The starting design is a 66-residue minibinder that rests two helices against its target, an ArsC family reductase from Pseudomonadota.

Target sequence: MSDPAVLFGIRSCDTVRKARRWLDQRGVAYRYHDLRDDGVEPADLTAWCEALGWEALLNRRSTTWRGLTDTQRAAAGDAEGACALLRTHPTLLRRPLLAVDGRYWAGFDEAAYRSLLGQS

Starting binder sequence: NRKERAKKIFKILKKIHEKIRRRLDRMIRRAKRRGKHELAERLIKLLFALNDFMRRIRRAYKAFLQ

Structure prediction before any mutation:
Amino acid sequence: MSDPAVLFGIRSCDTVRKARRWLDQRGVAYRYHDLRDDGVEPADLTAWCEALGWEALLNRRSTTWRGLTDTQRAAAGDAEGACALLRTHPTLLRRPLLAVDGRYWAGFDEAAYRSLLGQS
Amino acid sequence: NRKERAKKIFKILKKIHEKIRRRLDRMIRRAKRRGKHELAERLIKLLFALNDFMRRIRRAYKAFLQ
């Protein structure tokens, strides 16, 4: 049996709510993981960075990003620094992140979701 | 030695993977901007296959180092 899909996000985020509605409408079994309430495991961040690249994971348009120091932002210039920053500031993660059987996509994207879930 | 050679080869494979992933990302974004949604889906599936392949290489590499 494959594990259910996991949707990582923050409850107040519009794109996360949009993704949840999309999944619900299609009867997709998934578990919701709240990044603010539950944090993020280092192993998950490593896997996401390897699959997607750290550039795809960082949300530079967030208020969290604008609140960082110049030193913190400079540290996010490579995978190691970006992952370290995401561990301590999970609201920097581009949301939602959908995880299905070791495949990942950051952001809500219907084409990617159909491909991840095997739906047409 | 063999372990040092394997580390060097794996570093090269990571760079190749990163370059191909970045090109696929650009192609996917371009296809979507042009309304070519079926092409975008095929490119996304190719990206998933690429990442699956690299994940398997990484597992084999780590097993070799043990």

All structures and binding outcomes here come from computation, not measurement.

The binder's second helix supplies most of the interface. Its Ile44, Leu47 and Phe48 gather around target Trp105 and neighbouring residues. Further along, binder Asn51 and Arg55 hydrogen-bond to the target backbone, while binder Glu41, Asp52 and Arg58 form salt bridges with target Arg114, Arg103 and Glu50, respectively. From the first helix, Arg21 hydrogen-bonds to the backbone of target Leu52, and Arg22 and Lys32 pair with target Glu55 and Asp109.

Each round makes its replacements in the current lead, the best binder so far.

## Round 1: R58F

The predicted binding outlook for R58F is negative. Binder Arg58 lies against target Glu50 and pairs with its negative charge. Phenylalanine cannot form that salt bridge, which probably explains the setback, although its own placement is too uncertain to describe. The starting design remains the current lead.

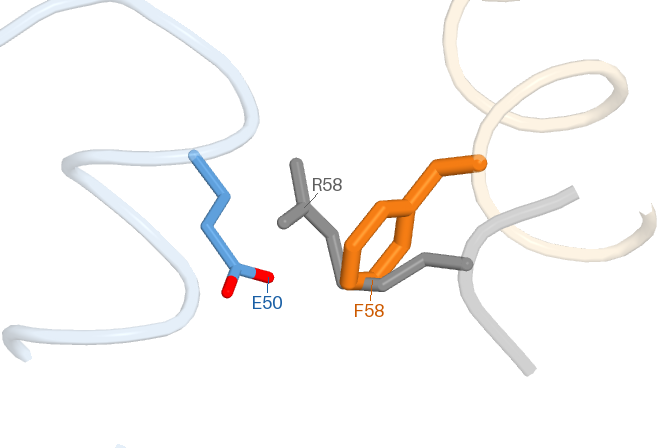
R58F beside target Glu50, with the old side chain gray, the new one orange and target residues blue. Only one of the repeated predictions is pictured each time, with dashes for its possible hydrogen bonds; the description keeps to bonds found in a majority of the models.

## Round 2: N51Q and R55F

Together, N51Q and R55F are predicted to favor complex formation. Binder Asn51 hydrogen-bonds to the backbone of target Ala51; the longer Gln51 still touches Ala51 but bonds to the backbone of target Tyr104. Binder Phe55 gives up the arginine's hydrogen bond to the backbone of target Gly102 and finds no lasting partner here, while binder Phe48 gains contact with target Ala112. Glutamine's extra reach may help, but neither replacement can be credited alone. Both enter the current lead.

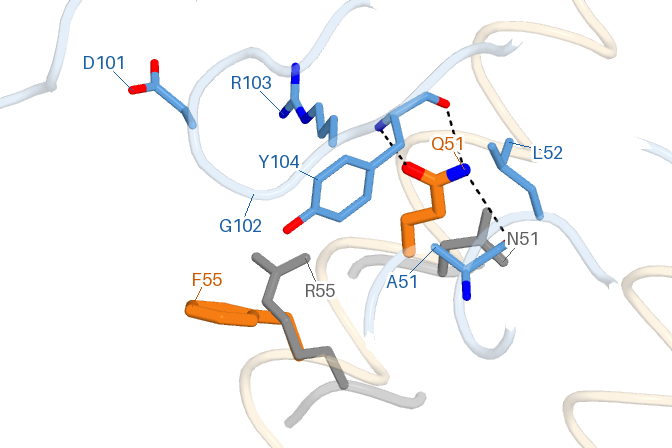
N51Q and R55F with target Ala51, Leu52 and Asp101 through Tyr104.

## Round 3: D52S

With D52S, the binder's modelled hold on the target tightens. Binder Asp52 rests against target Arg103 in a salt bridge, whereas serine only grazes it. The contacts do not explain the gain. One possibility is that stripping water from the aspartate costs more than the charge pair repays. Ser52 is carried forward.

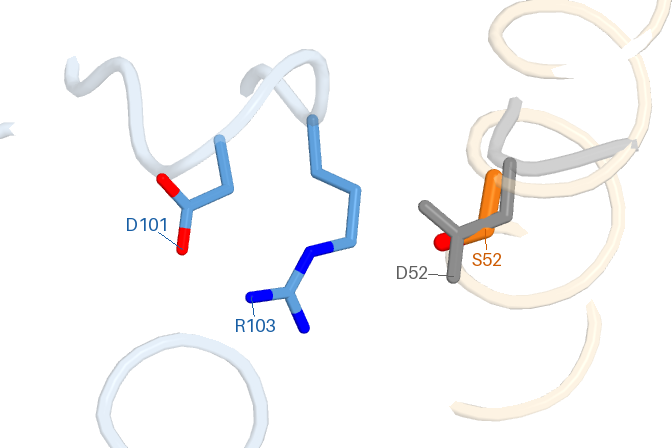
D52S with target Asp101 and Arg103.

## Round 4: I44K

The I44K variant's predicted grip on the target is far looser than before. Binder Ile44 nestles against target Trp105 and Ala112. Lysine keeps the tryptophan contact and adds a salt bridge to target Asp109, but loses Ala112. Binder Gln51 also gains a hydrogen bond to the backbone of target Ala51. These polar gains apparently cannot make up for putting a flexible, charged side chain on a hydrophobic patch. Ile44 stays.

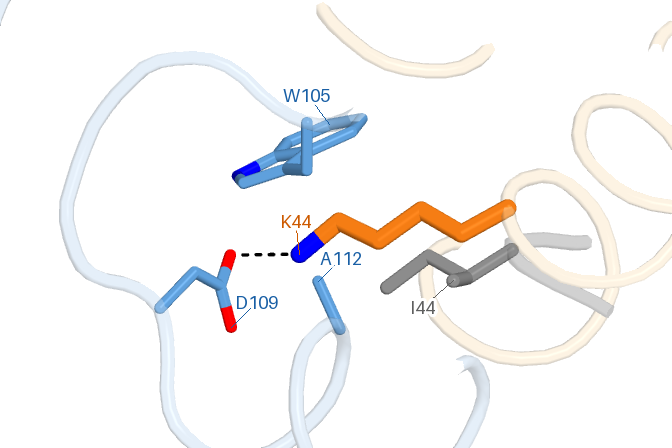
I44K with target Trp105, Asp109 and Ala112.

## Round 5: E41Y

For E41Y, the computed binding outlook is neutral. In the current lead, binder Glu41 only brushes target Arg114, and tyrosine instead settles against target Ala111 and Ser115. Extra contact at this edge of the site seems to add little, so Glu41 is kept.

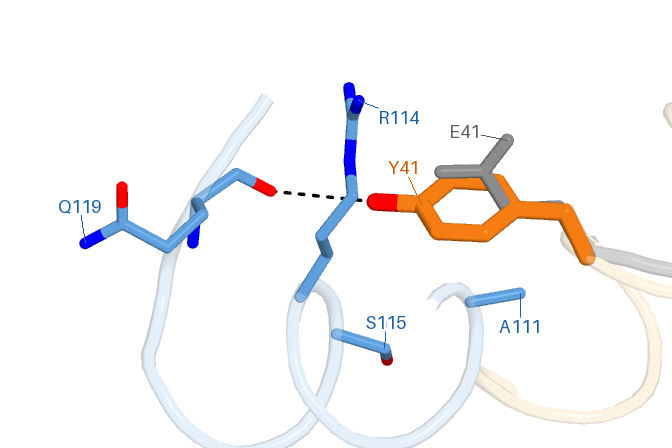
E41Y with target Ala111, Arg114, Ser115 and Gln119.

## Round 6: F55Y

F55Y is expected to leave complex formation essentially unaffected. Binder Phe55 now lies against target Gly102, where the lack of a side chain lets a ring approach the backbone. Tyrosine does the same, and its added hydroxyl appears to offer no advantage. Phe55 remains.

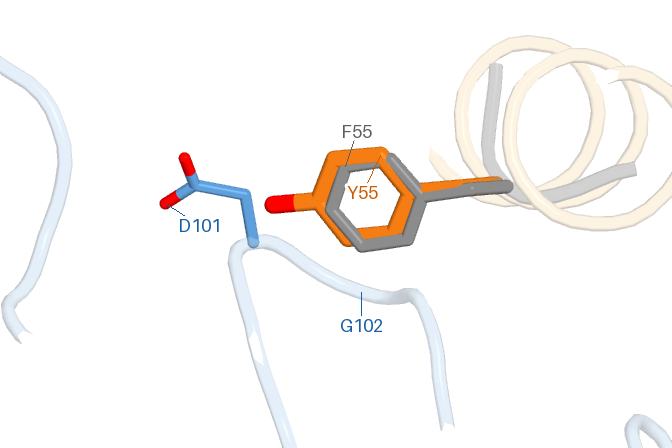
F55Y with target Asp101 and Gly102.

## Round 7: K14V

With K14V, the predicted hold is about unchanged. Lys14, on the binder's first helix, makes only glancing contact with target Glu50, and the shorter valine makes none consistently. Opposite charges that scarcely meet probably contribute little. The current lead keeps Lys14.

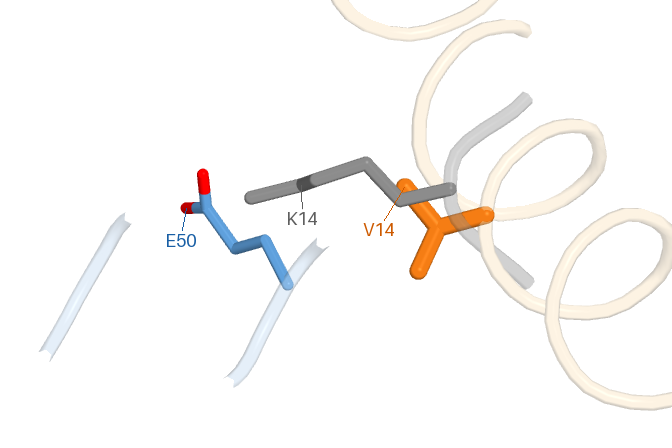
K14V near target Glu50.

## Round 8: F10Y

The F10Y variant's modelled grip is neither clearly tighter nor looser than before. Binder Phe10 has no regular partner on the target, and tyrosine only just reaches target Glu50. The position seems too peripheral for a hydroxyl to matter, and Phe10 stays.

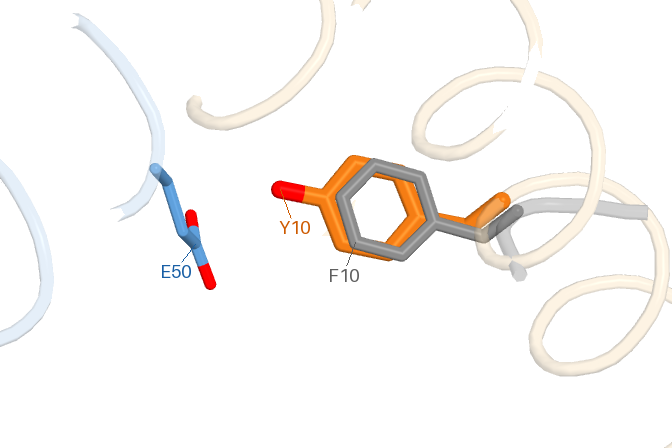
F10Y near target Glu50.

## Round 9: H17Y

The predicted binding outlook for H17Y is positive. Binder His17 merely skims target Glu50 and Ala51. Tyrosine presses against Ala51 and hydrogen-bonds to its backbone, while binder Gln51 loses its own contact with that alanine. The longer side chain plausibly closes a gap, giving the first helix another anchor. Tyr17 joins the current lead.

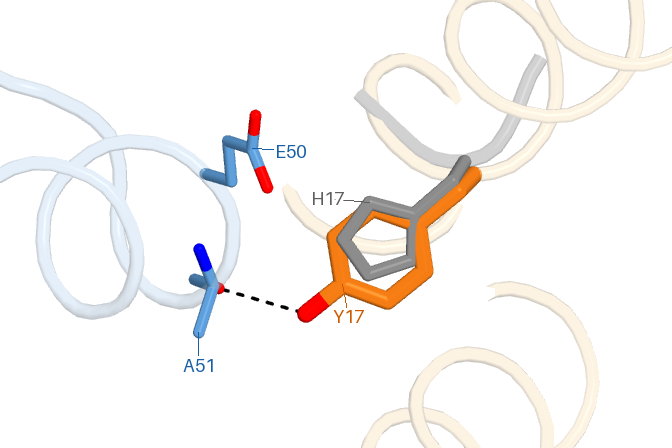
H17Y with target Glu50 and Ala51.

## Round 10: Q51I

Q51I is predicted to strongly disfavor complex formation. Binder Gln51 runs along target Arg103 and hydrogen-bonds to the backbone of target Tyr104. Isoleucine cannot be placed reliably, so any explanation is tentative. Unlike asparagine and glutamine, it has no side-chain amide, and it may leave polar groups of the target backbone without a partner. Gln51 is retained.

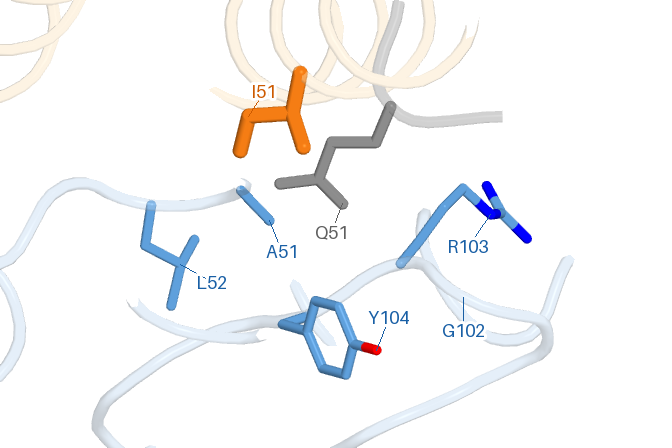
Q51I with target Ala51, Leu52, Gly102, Arg103 and Tyr104.

## Round 11: M54F and R58F

With M54F and R58F together, the computed hold loosens sharply. Binder Met54 has no persistent target contact, while Arg58 forms the salt bridge to target Glu50. Both new rings lean on that glutamate. Binder Lys14 now pairs with it, and binder Arg21 gains a hydrogen bond to the backbone of target Ala51, without rescuing the design.

Crowding a carboxylate with nonpolar rings is probably costly. That fits the result for R58F in round 1, but the lead has changed since then, so the share due to M54F is unknown. Neither replacement is kept.

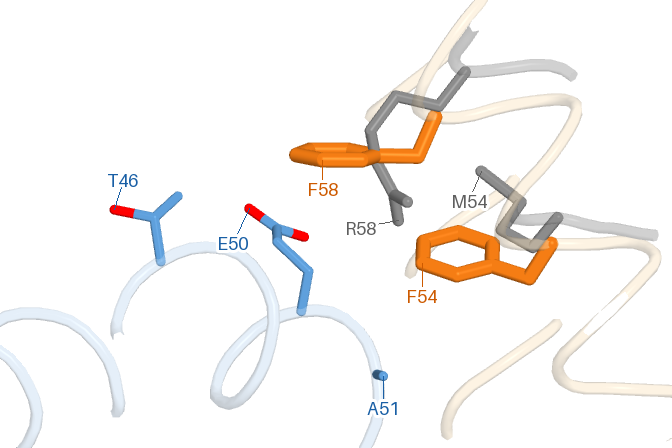
M54F and R58F with target Thr46, Glu50 and Ala51.

## Round 12: Y17L

The Y17L variant's predicted grip is looser than before. Binder Tyr17 both touches target Ala51 and bonds to its backbone, whereas leucine maintains no target contact. Binder Gln51 takes up both interactions with Ala51, yet does not make up the difference. Taken with the histidine result, this suggests that position 17 benefits from tyrosine's reach and hydroxyl. Tyr17 stays.

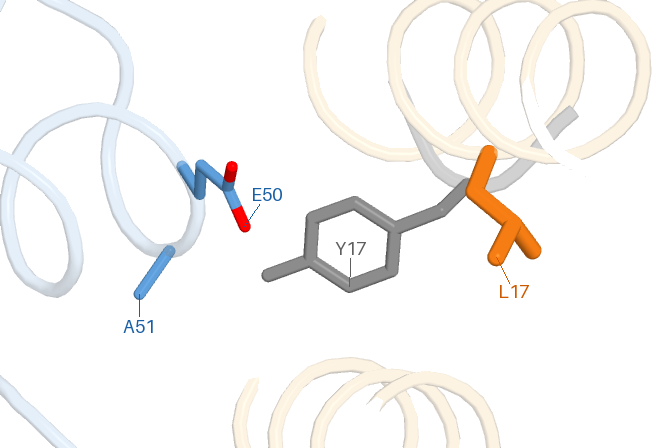
Y17L with target Glu50 and Ala51.

## Round 13: F10Y

Tried again, now with Tyr17 in the binder, F10Y has a neutral predicted binding outlook. As before, binder Phe10 lacks a consistent contact and tyrosine only grazes target Glu50. The change further along the helix does not seem to make this position more useful. Phe10 remains.

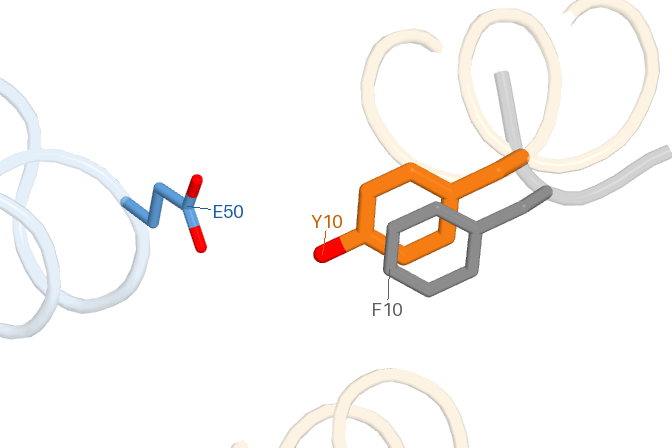
F10Y beside target Glu50.

## Round 14: E38R

E38R is expected to have little effect on complex formation. Neither glutamate nor arginine at binder position 38 engages the target consistently, which is probably why even a charge reversal is tolerated. The current lead keeps Glu38.

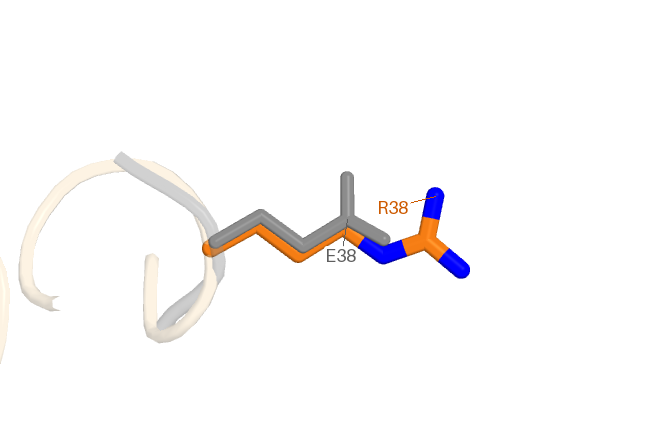
E38R, with no target residue close enough to be drawn.

## Round 15: E18D

With E18D, the modelled hold stays much the same. Binder Glu18 has no settled contact in the current lead. Aspartate lightly touches target Glu50, and binder Lys14 comes to rest against that residue too. The charge is conserved, and these small shifts appear unimportant. Glu18 is kept.

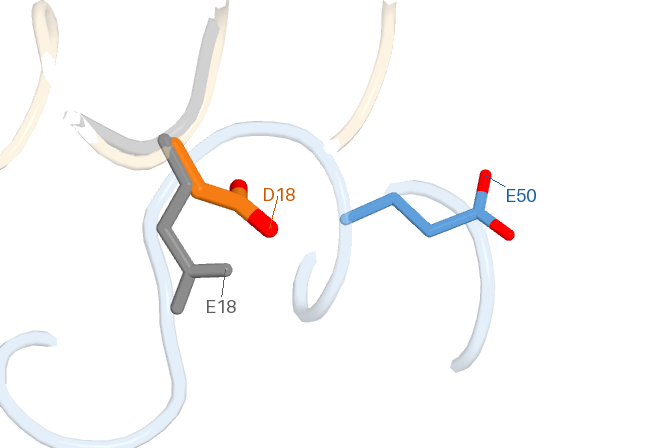
E18D near target Glu50.

## Round 16: F48A

The F48A variant's computed grip is looser than before. Binder Phe48 sits among target Arg103, Trp105, Ala112, Ser115 and Leu116. Alanine retains only faint contact with Arg103 and Leu116. A methyl group presumably leaves much of this hollow empty, giving up the nonpolar surface that the ring buries. Phe48 stays.

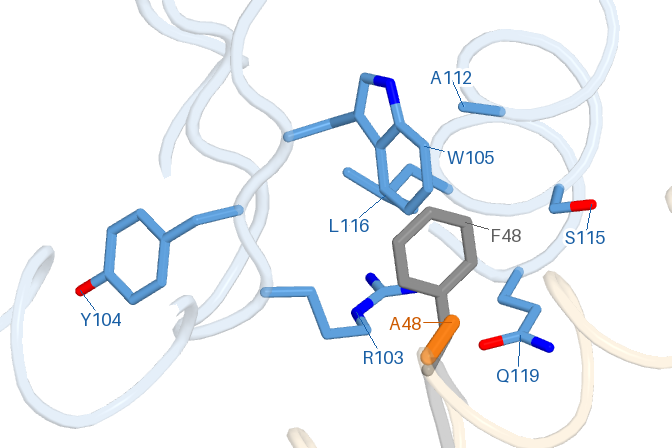
F48A with target Arg103, Tyr104, Trp105, Ala112, Ser115, Leu116 and Gln119.

## Round 17: R22K

The predicted binding outlook for R22K is neutral. Binder Arg22 forms a salt bridge with target Glu55, while lysine holds no lasting contact. Either the bridge contributes little or a nearby positive charge suffices; the contacts cannot tell these apart. Arg22 remains.

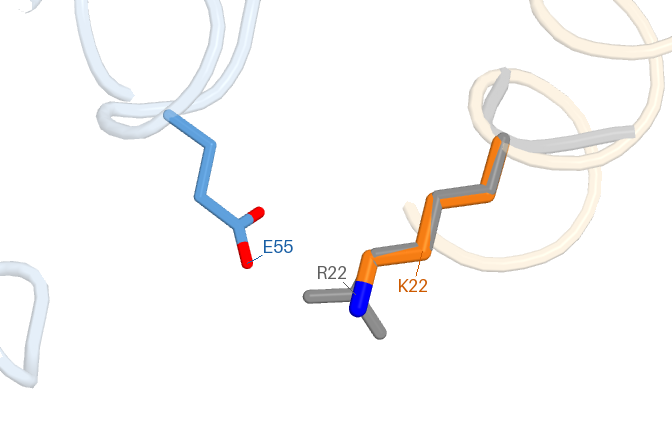
R22K near target Glu55.

## The final design

The best design is the current lead from round 9, carrying H17Y, N51Q, D52S and R55F. Its predicted binding is far better than that of the starting design, and its interface is modelled with confidence.

Final binder sequence: NRKERAKKIFKILKKIYEKIRRRLDRMIRRAKRRGKHELAERLIKLLFALQSFMFRIRRAYKAFLQ

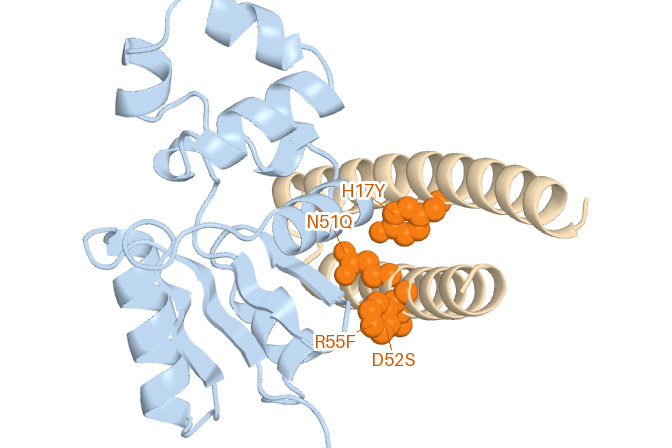
The final complex, with the target pale blue, the binder pale orange and side chains that differ from the start as orange spheres.

## What this target wants

The predictions favor a hydrophobic centre around target Trp105, with a nonpolar side chain such as isoleucine at binder position 44 and a large ring at 48. Binder Leu47 shares this patch but is untested. Beside it, they favor side chains that can reach and hydrogen-bond to the target backbone: binder Tyr17 to target Ala51, and binder Gln51 to target Tyr104.

Charge pairs need judging individually. Arginine is preferred to phenylalanine at binder position 58, opposite target Glu50, yet small, neutral serine is preferred to aspartate at 52, beside target Arg103. Either phenylalanine or tyrosine suits binder position 55, and the replacements tried at 10, 14, 18, 22, 38 and 41 make little difference.

The predictions argue against lysine in the hydrophobic centre, shrinking binder Phe48 to alanine, exchanging the hydrogen-bonding side chains at 17 and 51 for aliphatic ones, and facing target Glu50 with nonpolar rings in place of its arginine partner.